Interviewer: The starting design is a nanobody against a nucleotidyltransferase domain-containing protein from Bacillus.

Target: MRFSPEAAALLFINRYFPECAAAFLAGSTVRGDHTSASDLDIVIIGAEEPVDRRRCFIKYEWPIEVFLYSKDSFQVFFDSDCMLGIPYLPRMCAEGIILKDMDGTARKIKVEAKQRLAEGPPPWTQSQTDNARYLITELLDDLEGSEDVAENLFTAGQLADILHEFILRTNRQWTGFGKWTIRSLRRFDEKTAAEFTEAFQHFYQSGKKEKLTSFTESIIEPWGGKLFEGYKS

Starting design: QVQLAESGGGLVQPGGSLRLSCSASGGNFDFYEMGWYRQAPGKQRELVASIYSRILEFTNYADSVKGRFTISRDNVEKRVYLEMNNLKPEDTAVYYCNALNRFGLYWGQGTQVTVSS

In silico complex, binder last:
Amino acid sequence: MRFSPEAAALLFINRYFPECAAAFLAGSTVRGDHTSASDLDIVIIGAEEPVDRRRCFIKYEWPIEVFLYSKDSFQVFFDSDCMLGIPYLPRMCAEGIILKDMDGTARKIKVEAKQRLAEGPPPWTQSQTDNARYLITELLDDLEGSEDVAENLFTAGQLADILHEFILRTNRQWTGFGKWTIRSLRRFDEKTAAEFTEAFQHFYQSGKKEKLTSFTESIIEPWGGKLFEGYKS
Amino acid sequence: QVQLAESGGGLVQPGGSLRLSCSASGGNFDFYEMGWYRQAPGKQRELVASIYSRILEFTNYADSVKGRFTISRDNVEKRVYLEMNNLKPEDTAVYYCNALNRFGLYWGQGTQVTVSS
Repeated sequence: MRFSPEAAALLFINRYFPECAAAFLAGSTVRGDHTSASDLDIVIIGAEEPVDRRRCFIKYEWPIEVFLYSKDSFQVFFDSDCMLGIPYLPRMCAEGIILKDMDGTARKIKVEAKQRLAEGPPPWTQSQTDNARYLITELLDDLEGSEDVAENLFTAGQLADILHEFILRTNRQWTGFGKWTIRSLRRFDEKTAAEFTEAFQHFYQSGKKEKLTSFTESIIEPWGGKLFEGYKS
Repeated sequence: QVQLAESGGGLVQPGGSLRLSCSASGGNFDFYEMGWYRQAPGKQRELVASIYSRILEFTNYADSVKGRFTISRDNVEKRVYLEMNNLKPEDTAVYYCNALNRFGLYWGQGTQVTVSS
């Protein structure tokens, strides 16, 4: 019988990072959706800039992934996540359990992260929206113009990334990567996430493009639809 | 090891122009963010401008420099530039290039910009 996630994380921090100023336990074990394959995600903030940003351990029968920062570098990554609209670090801190807080740093970060997540990402400018429409147009044209099955698998993959970002960012919502692509869409609107999934699943299972291209066009239409002529970047 | 090197700093009169350059070496030029920070005496380091290039490329500027400064990136030469126009005494600072990729955060050594008559 192994220790609980919180107990193991506390033992780990006290043993291997006793000098850290602040630490958070984050990830699926905190959200309550962890599996037997889940690891402990631990954010550590120390006085000095770490040599290694990420370190992995197996301790107390847990896989442990540690994300290391100084106070200064933490803020740079935090702000970068917010500007890019993919809030890895803010989400880990907002949802995480504070394991250590020597000087109020962890509590301050948690409050800031919760506030920042509630505000949403910076709104896209017209230029950013047009850049996305242009990329989506190019991917649609590639998809429609090619009968190469292998090429089209990757074209659709690129389309999935930019289209999910388009849907979320045009609604001031945070985006994701990997499994957080669909999780982010569900948090925004379950009906939209289901339609997105159906459109891509139909294409991947059948090779038929019409449902995917029609869905994509319906998403960008309120913003002016496909964009090629007159585009400048 | 990734290393960033700034150049182009110096002394300039108010209203003048400078072009800062930052070269990257010792690694892949796979940064999803490159930018410029500055630190004036007695102040904290602050963001001046960044260029983001993950899926879509876009720029962000501090309010105090909008319309006067332009950031650009040359992926072939592995450089990032800051064109600074209509310089003001309050722009006096050490300017630092930075870059981020999936592996880390990297800083240059800094270059002094002094705006004085």

How does it sit?

Designer: Every structure and effect here comes from structure prediction, with no binding measured. Numbering runs sequentially along each chain, not by an antibody scheme. In CDR1, E33 hydrogen-bonds to target S80. CDR2 covers target M83 and L84 and reaches W124, while CDR3 rests L105 against a target helix at S73, V76 and F77.

Interviewer: Predict the direction in which L56I with G104E shifts affinity.

Designer: Upward; predicted affinity rises. In CDR2, I56 keeps target W124 and A132, trading N131 and I162 for Q128. Binder E57 gains a backbone hydrogen bond to target Q128, and binder R102 meets target Y88, though some CDR1 and CDR2 packing goes. CDR3 position 104 only grazes target F77 either way. Neither substitution can be credited alone, and both enter the parent, the best design so far.

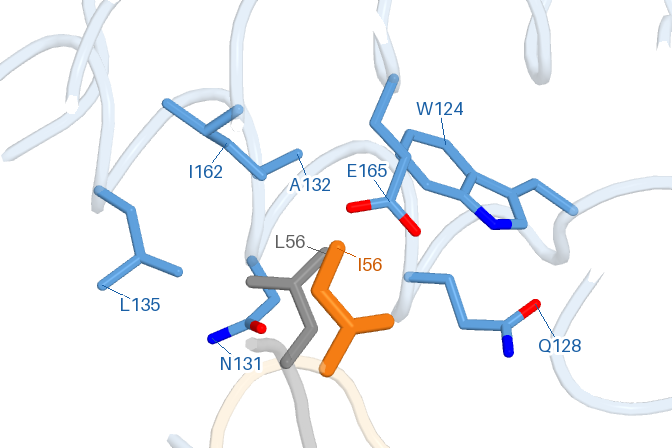
L56I among target W124, Q128, N131 and A132, with the old side chain gray, the new one orange and target residues blue. The close-ups each come from a single predicted structure, whose polar contacts are dashed; the discussion ignores those that don't recur across predictions.

Interviewer: Categorise I55L: affinity-enhancing, affinity-reducing or affinity-neutral.

Designer: Affinity-enhancing in the prediction, so the parent takes it. Both side chains at this CDR2 position merely brush target N131 and L135, and binder L100 loses target V76. The contacts don't explain the gain.

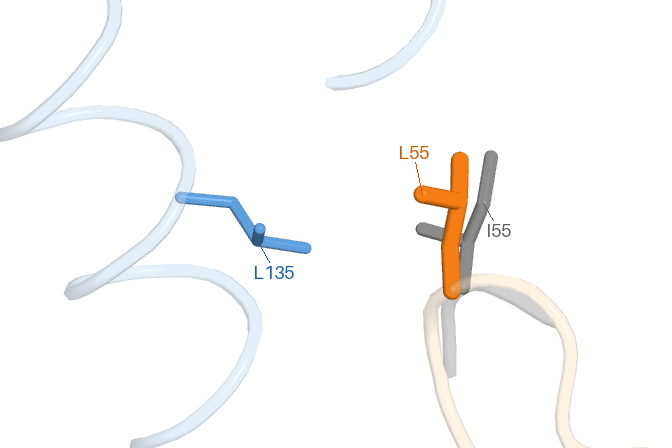
I55L beside target L135.

Interviewer: Does I56G do anything to binding at all?

Designer: Yes, it is predicted to weaken it. Glycine gives up the packing against target W124, Q128 and A132, and binder E57 loses its hydrogen bond. Binder L55 moves onto target W124 and A132, and binder R54 forms a salt bridge with target E165, but these apparently cannot replace a hydrophobic side chain at 56.

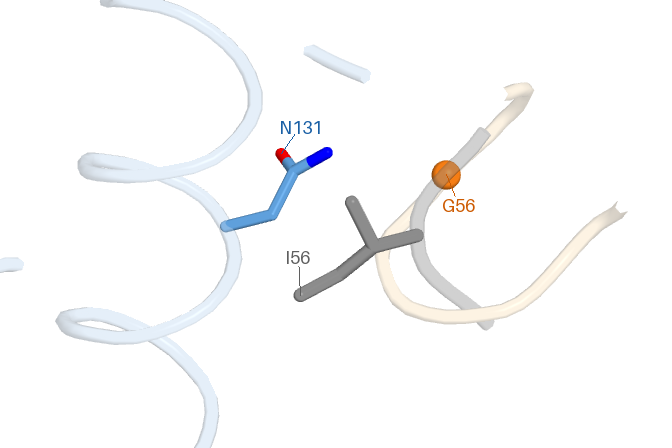
I56G near target N131, with the old binder laid onto the new pose.

Interviewer: True or false: M34L with L105G strengthens binding.

Designer: False; modelled binding gets far weaker, and the nanobody has no reliable placement. In the parent, M34 in CDR1 makes no lasting target contact, whereas L105 covers target S73, V76 and F77. That casts suspicion on L105G, although this design cannot separate the two.

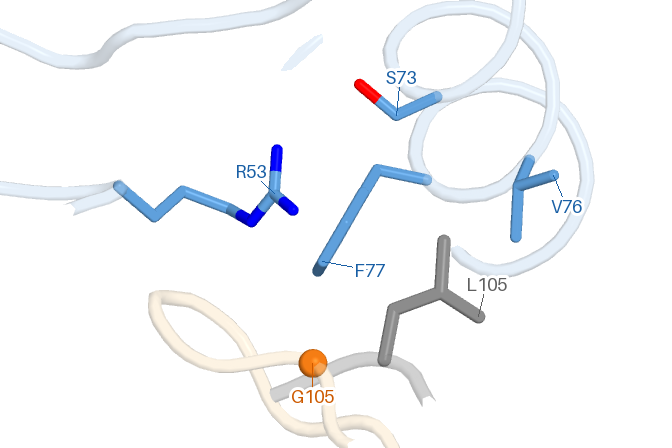
L105G with target R53, S73, V76 and F77.

Interviewer: Tell me if R102S compromises binding.

Designer: Yes, predicted binding is compromised. The CDR3 arginine lies against target Y88, while serine only skims target F77. A long side chain can stretch along an aromatic ring, and serine probably lacks the reach.

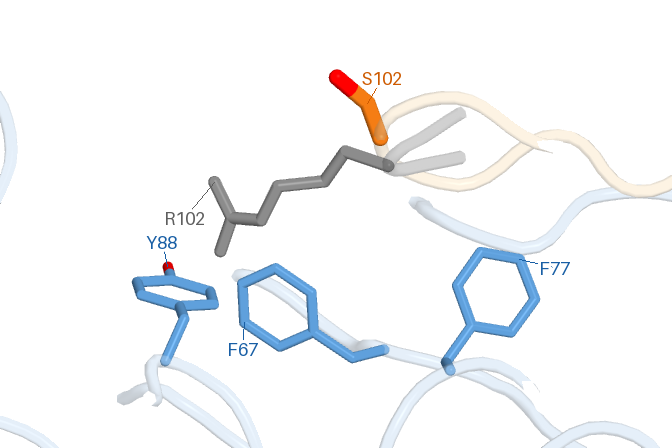
R102S with target F67, F77 and Y88.

Interviewer: What happens to binding with S50Q and E57G together?

Designer: It is expected to go down. In CDR2, S50 hardly meets target M83, and glutamine reaches out to hydrogen-bond with target S80. However, position 57 loses its backbone bond to target Q128, and binder E33 shifts from target M83 to L84. An added hydrogen bond doesn't guarantee a better design, and the parent stands.

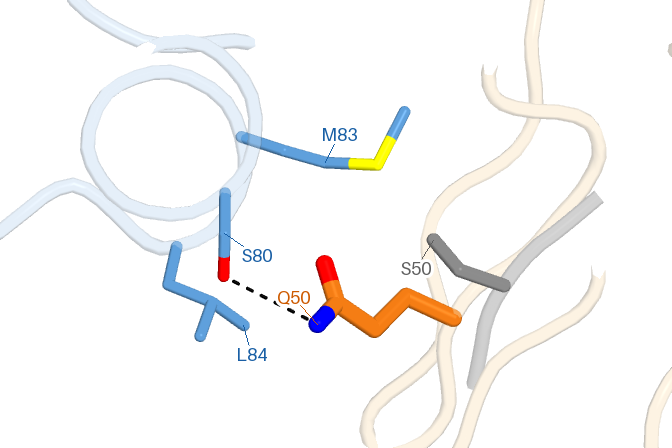
S50Q with target S80, M83 and L84.

Interviewer: Which way does L105G alone shift affinity?

Designer: Sharply downward, by prediction. With the leucine's contacts to target S73, V76 and F77 removed, no dependable pose emerges. This substitution therefore suffices without M34L, and suggests that L105 anchors CDR3 on the helix.

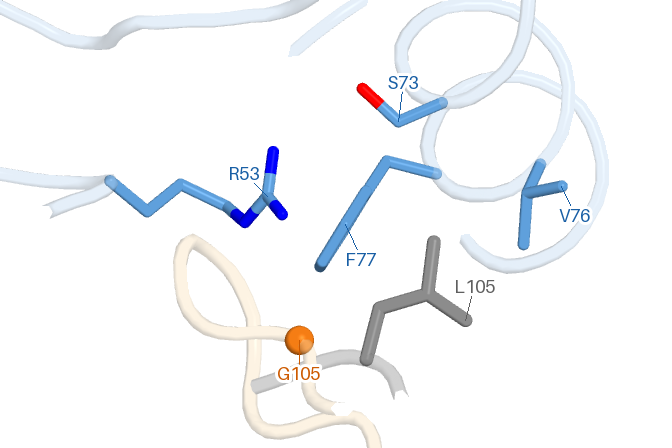
L105G beside target R53, S73, V76 and F77.

Interviewer: Is L105A enhancing, reducing or neutral for affinity?

Designer: Strongly reducing, as computed. Alanine retains target F77 but misses S73 and V76, and binder F103 comes off target F67. Binder L100 picks up target V76 without rescuing the design. A methyl group seems too small for this patch.

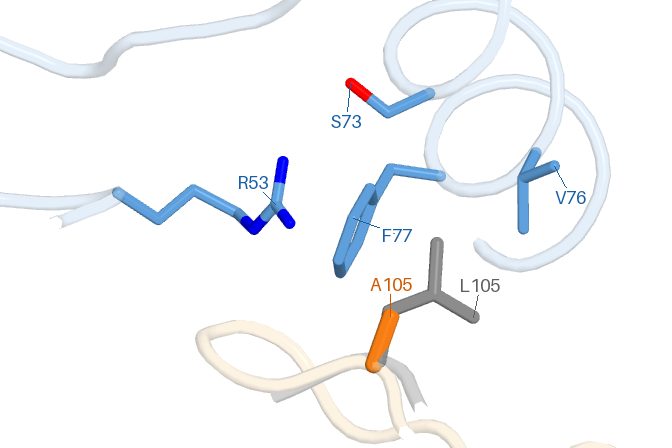
L105A with target R53, S73, V76 and F77.

Interviewer: Does I56M with L100T affect binding at all?

Designer: Yes, it weakens modelled binding. Methionine keeps target W124, Q128 and A132 and adds N131. In CDR3, the smaller, more polar threonine scarcely reaches target F77, which leucine sits against. That lost hydrophobic contact is a plausible cause, but neither substitution is isolated.

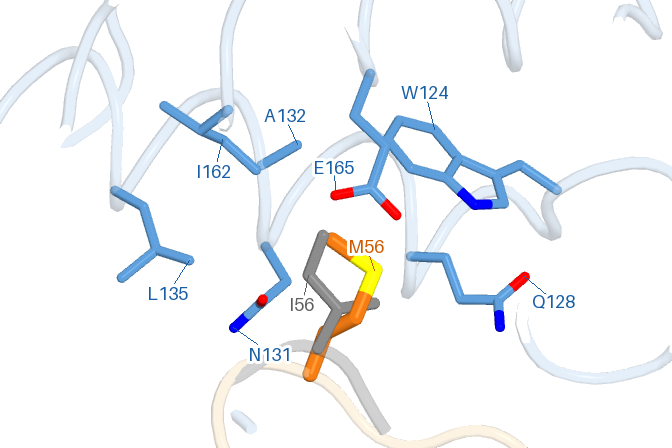
I56M among target W124, Q128, N131 and A132.

Interviewer: True or false: Y52W with R102L strengthens binding.

Designer: False; predicted binding gets much weaker. Tryptophan in CDR2 meets target L84 as tyrosine does, but leucine at 102 makes only glancing contact with target F77 and Y88. Binder F58 also loses target M83. New salt bridges from binder R54 to target D161 and E165 don't compensate, and the blame could lie with either substitution or both.

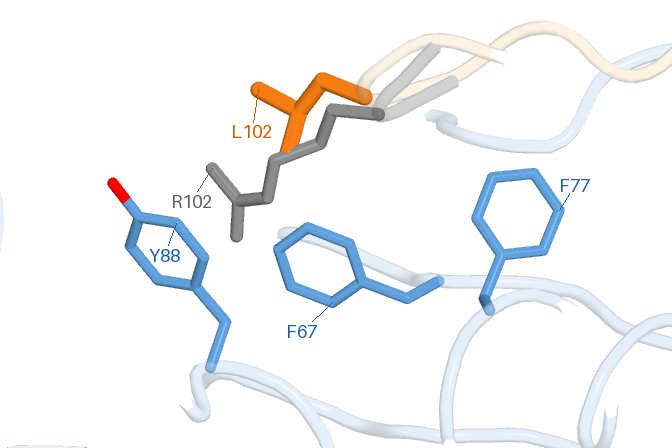
R102L with target F67, F77 and Y88.

Interviewer: Tell me if E57G alone compromises binding.

Designer: It doesn't; it is predicted to strengthen it, and joins the parent. Here glycine keeps the bond to target Q128, which uses the backbone and needs no side chain. Binder I56 gains target N131, while binder E33 loses target M83. Glycine may let the loop settle more comfortably. The earlier paired loss now points to S50Q, at least in that combination.

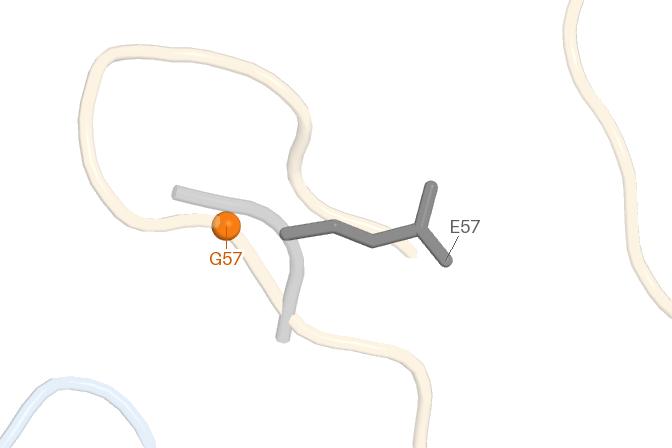
E57G, with no target residue close enough to be drawn.

Interviewer: What happens to binding in the L105P variant?

Designer: Expected binding falls steeply, and the pose becomes uncertain. Proline constrains the backbone and lacks leucine's reach, so it probably cannot cover target S73, V76 and F77.

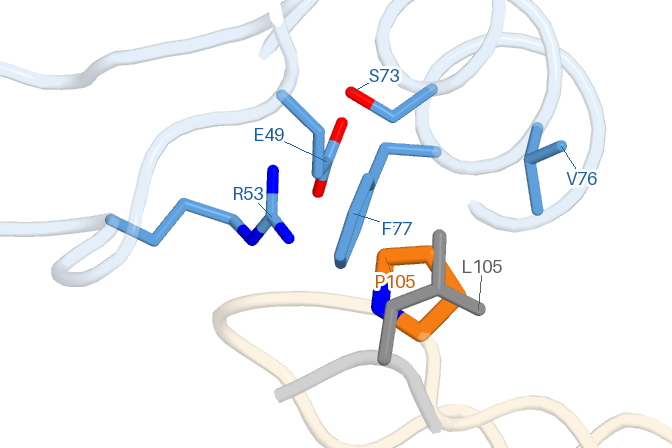
L105P laid onto the earlier design's pose, near target E49, R53, S73, V76 and F77.

Interviewer: Predict the direction in which Y52F shifts affinity.

Designer: Downward; computed affinity drops a long way. Phenylalanine lacks only the hydroxyl and still contacts target L84, yet the parent's backbone hydrogen bond from L55 to target N131 disappears. The hydroxyl may support the shape of CDR2, though the contacts don't show how.

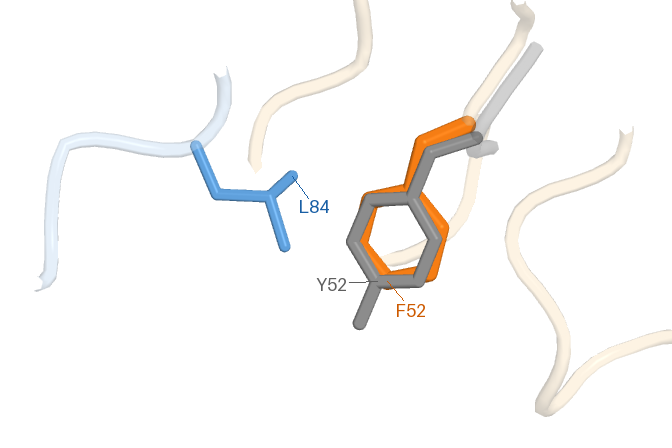
Y52F beside target L84.

Interviewer: How would you categorise E33V: enhancing, reducing or neutral?

Designer: Strongly affinity-reducing in the prediction. Valine touches target L84 but cannot make glutamate's hydrogen bond to target S80. CDR2 changes too: L55 loses its bond to target N131, and I56 trades target Q128 and N131 for I162. The polar contact may help align the wider interface.

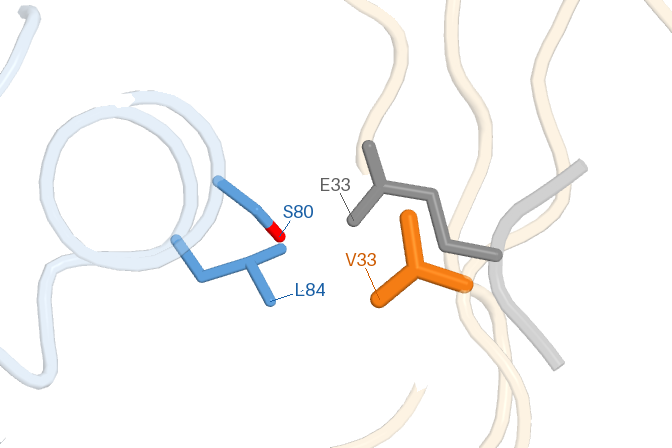
E33V with target S80 and L84.

Interviewer: Does F103W do anything to binding?

Designer: Not really; it is predicted to be about neutral, and the parent keeps phenylalanine. Either CDR3 ring lies against the target's strand residues R54 and F67, although the backbone hydrogen bond to target R53 is lost with tryptophan. The larger ring seems tolerated without benefit.

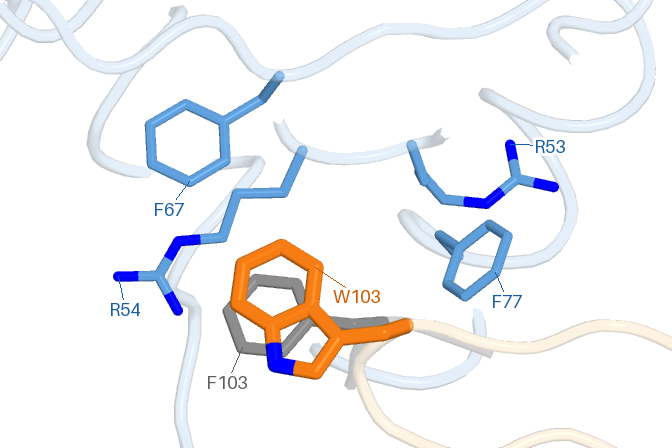
F103W with target R53, R54, F67 and F77.

Interviewer: True or false: F58G with L105E strengthens binding.

Designer: False; modelled binding is far weaker, with no trustworthy pose. Glycine removes the CDR2 ring covering target M83 and L84, and glutamate brings a charge to the position facing target V76 and F77. Either could hurt, and their shares are unknown.

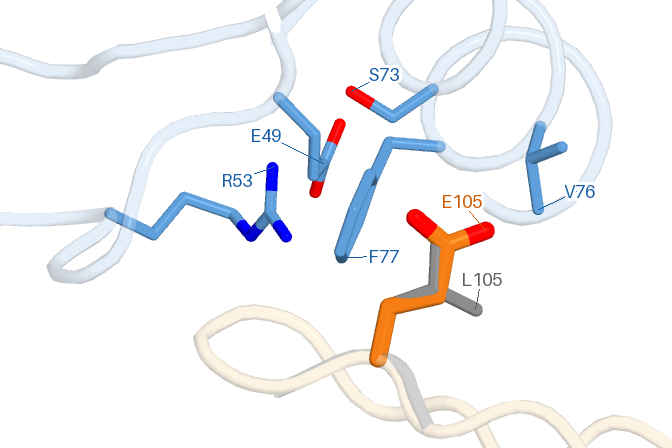
L105E laid onto the earlier design's pose, near target E49, R53, S73, V76 and F77.

Interviewer: Which design is best overall?

Designer: The one carrying I55L, L56I, E57G and G104E. It is predicted to bind far better than the start, with a confidently modelled interface.

Final design: QVQLAESGGGLVQPGGSLRLSCSASGGNFDFYEMGWYRQAPGKQRELVASIYSRLIGFTNYADSVKGRFTISRDNVEKRVYLEMNNLKPEDTAVYYCNALNRFELYWGQGTQVTVSS

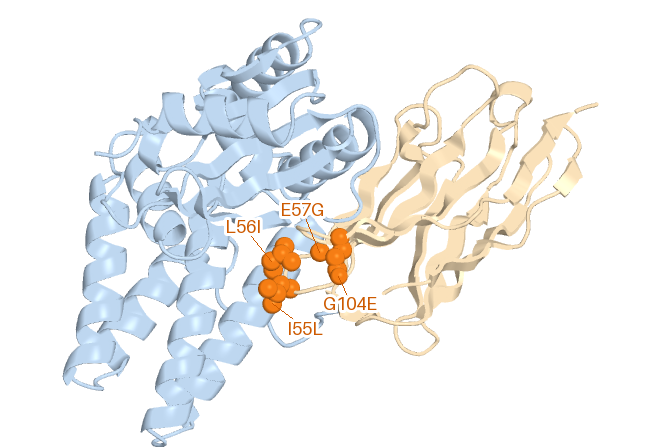
The final complex, with the target pale blue, the binder pale orange and side chains that differ from the start as orange spheres.

Interviewer: What does this target want from a binder?

Designer: The predictions favor hydrophobic cover for the target helix around V76 and F77, chiefly from binder L105, alongside L100 and framework Y37. Nearby, they favor arginine at 102 against target Y88, and accept either phenylalanine or tryptophan at 103 against target R54 and F67.

Further along the helix, they favor binder E33 bonding to target S80, and tyrosine at 52, hydroxyl included, against target L84, with binder F58 covering target M83 and L84. The preferred CDR2 sets I56 against target W124 and A132, flanked by L55 and G57, whose backbones bond to target N131 and Q128.

They argue against glycine, alanine or proline at binder position 105, glycine at 56, serine at 102, phenylalanine at 52 and valine at 33. In these models, new contacts elsewhere don't make up for such losses.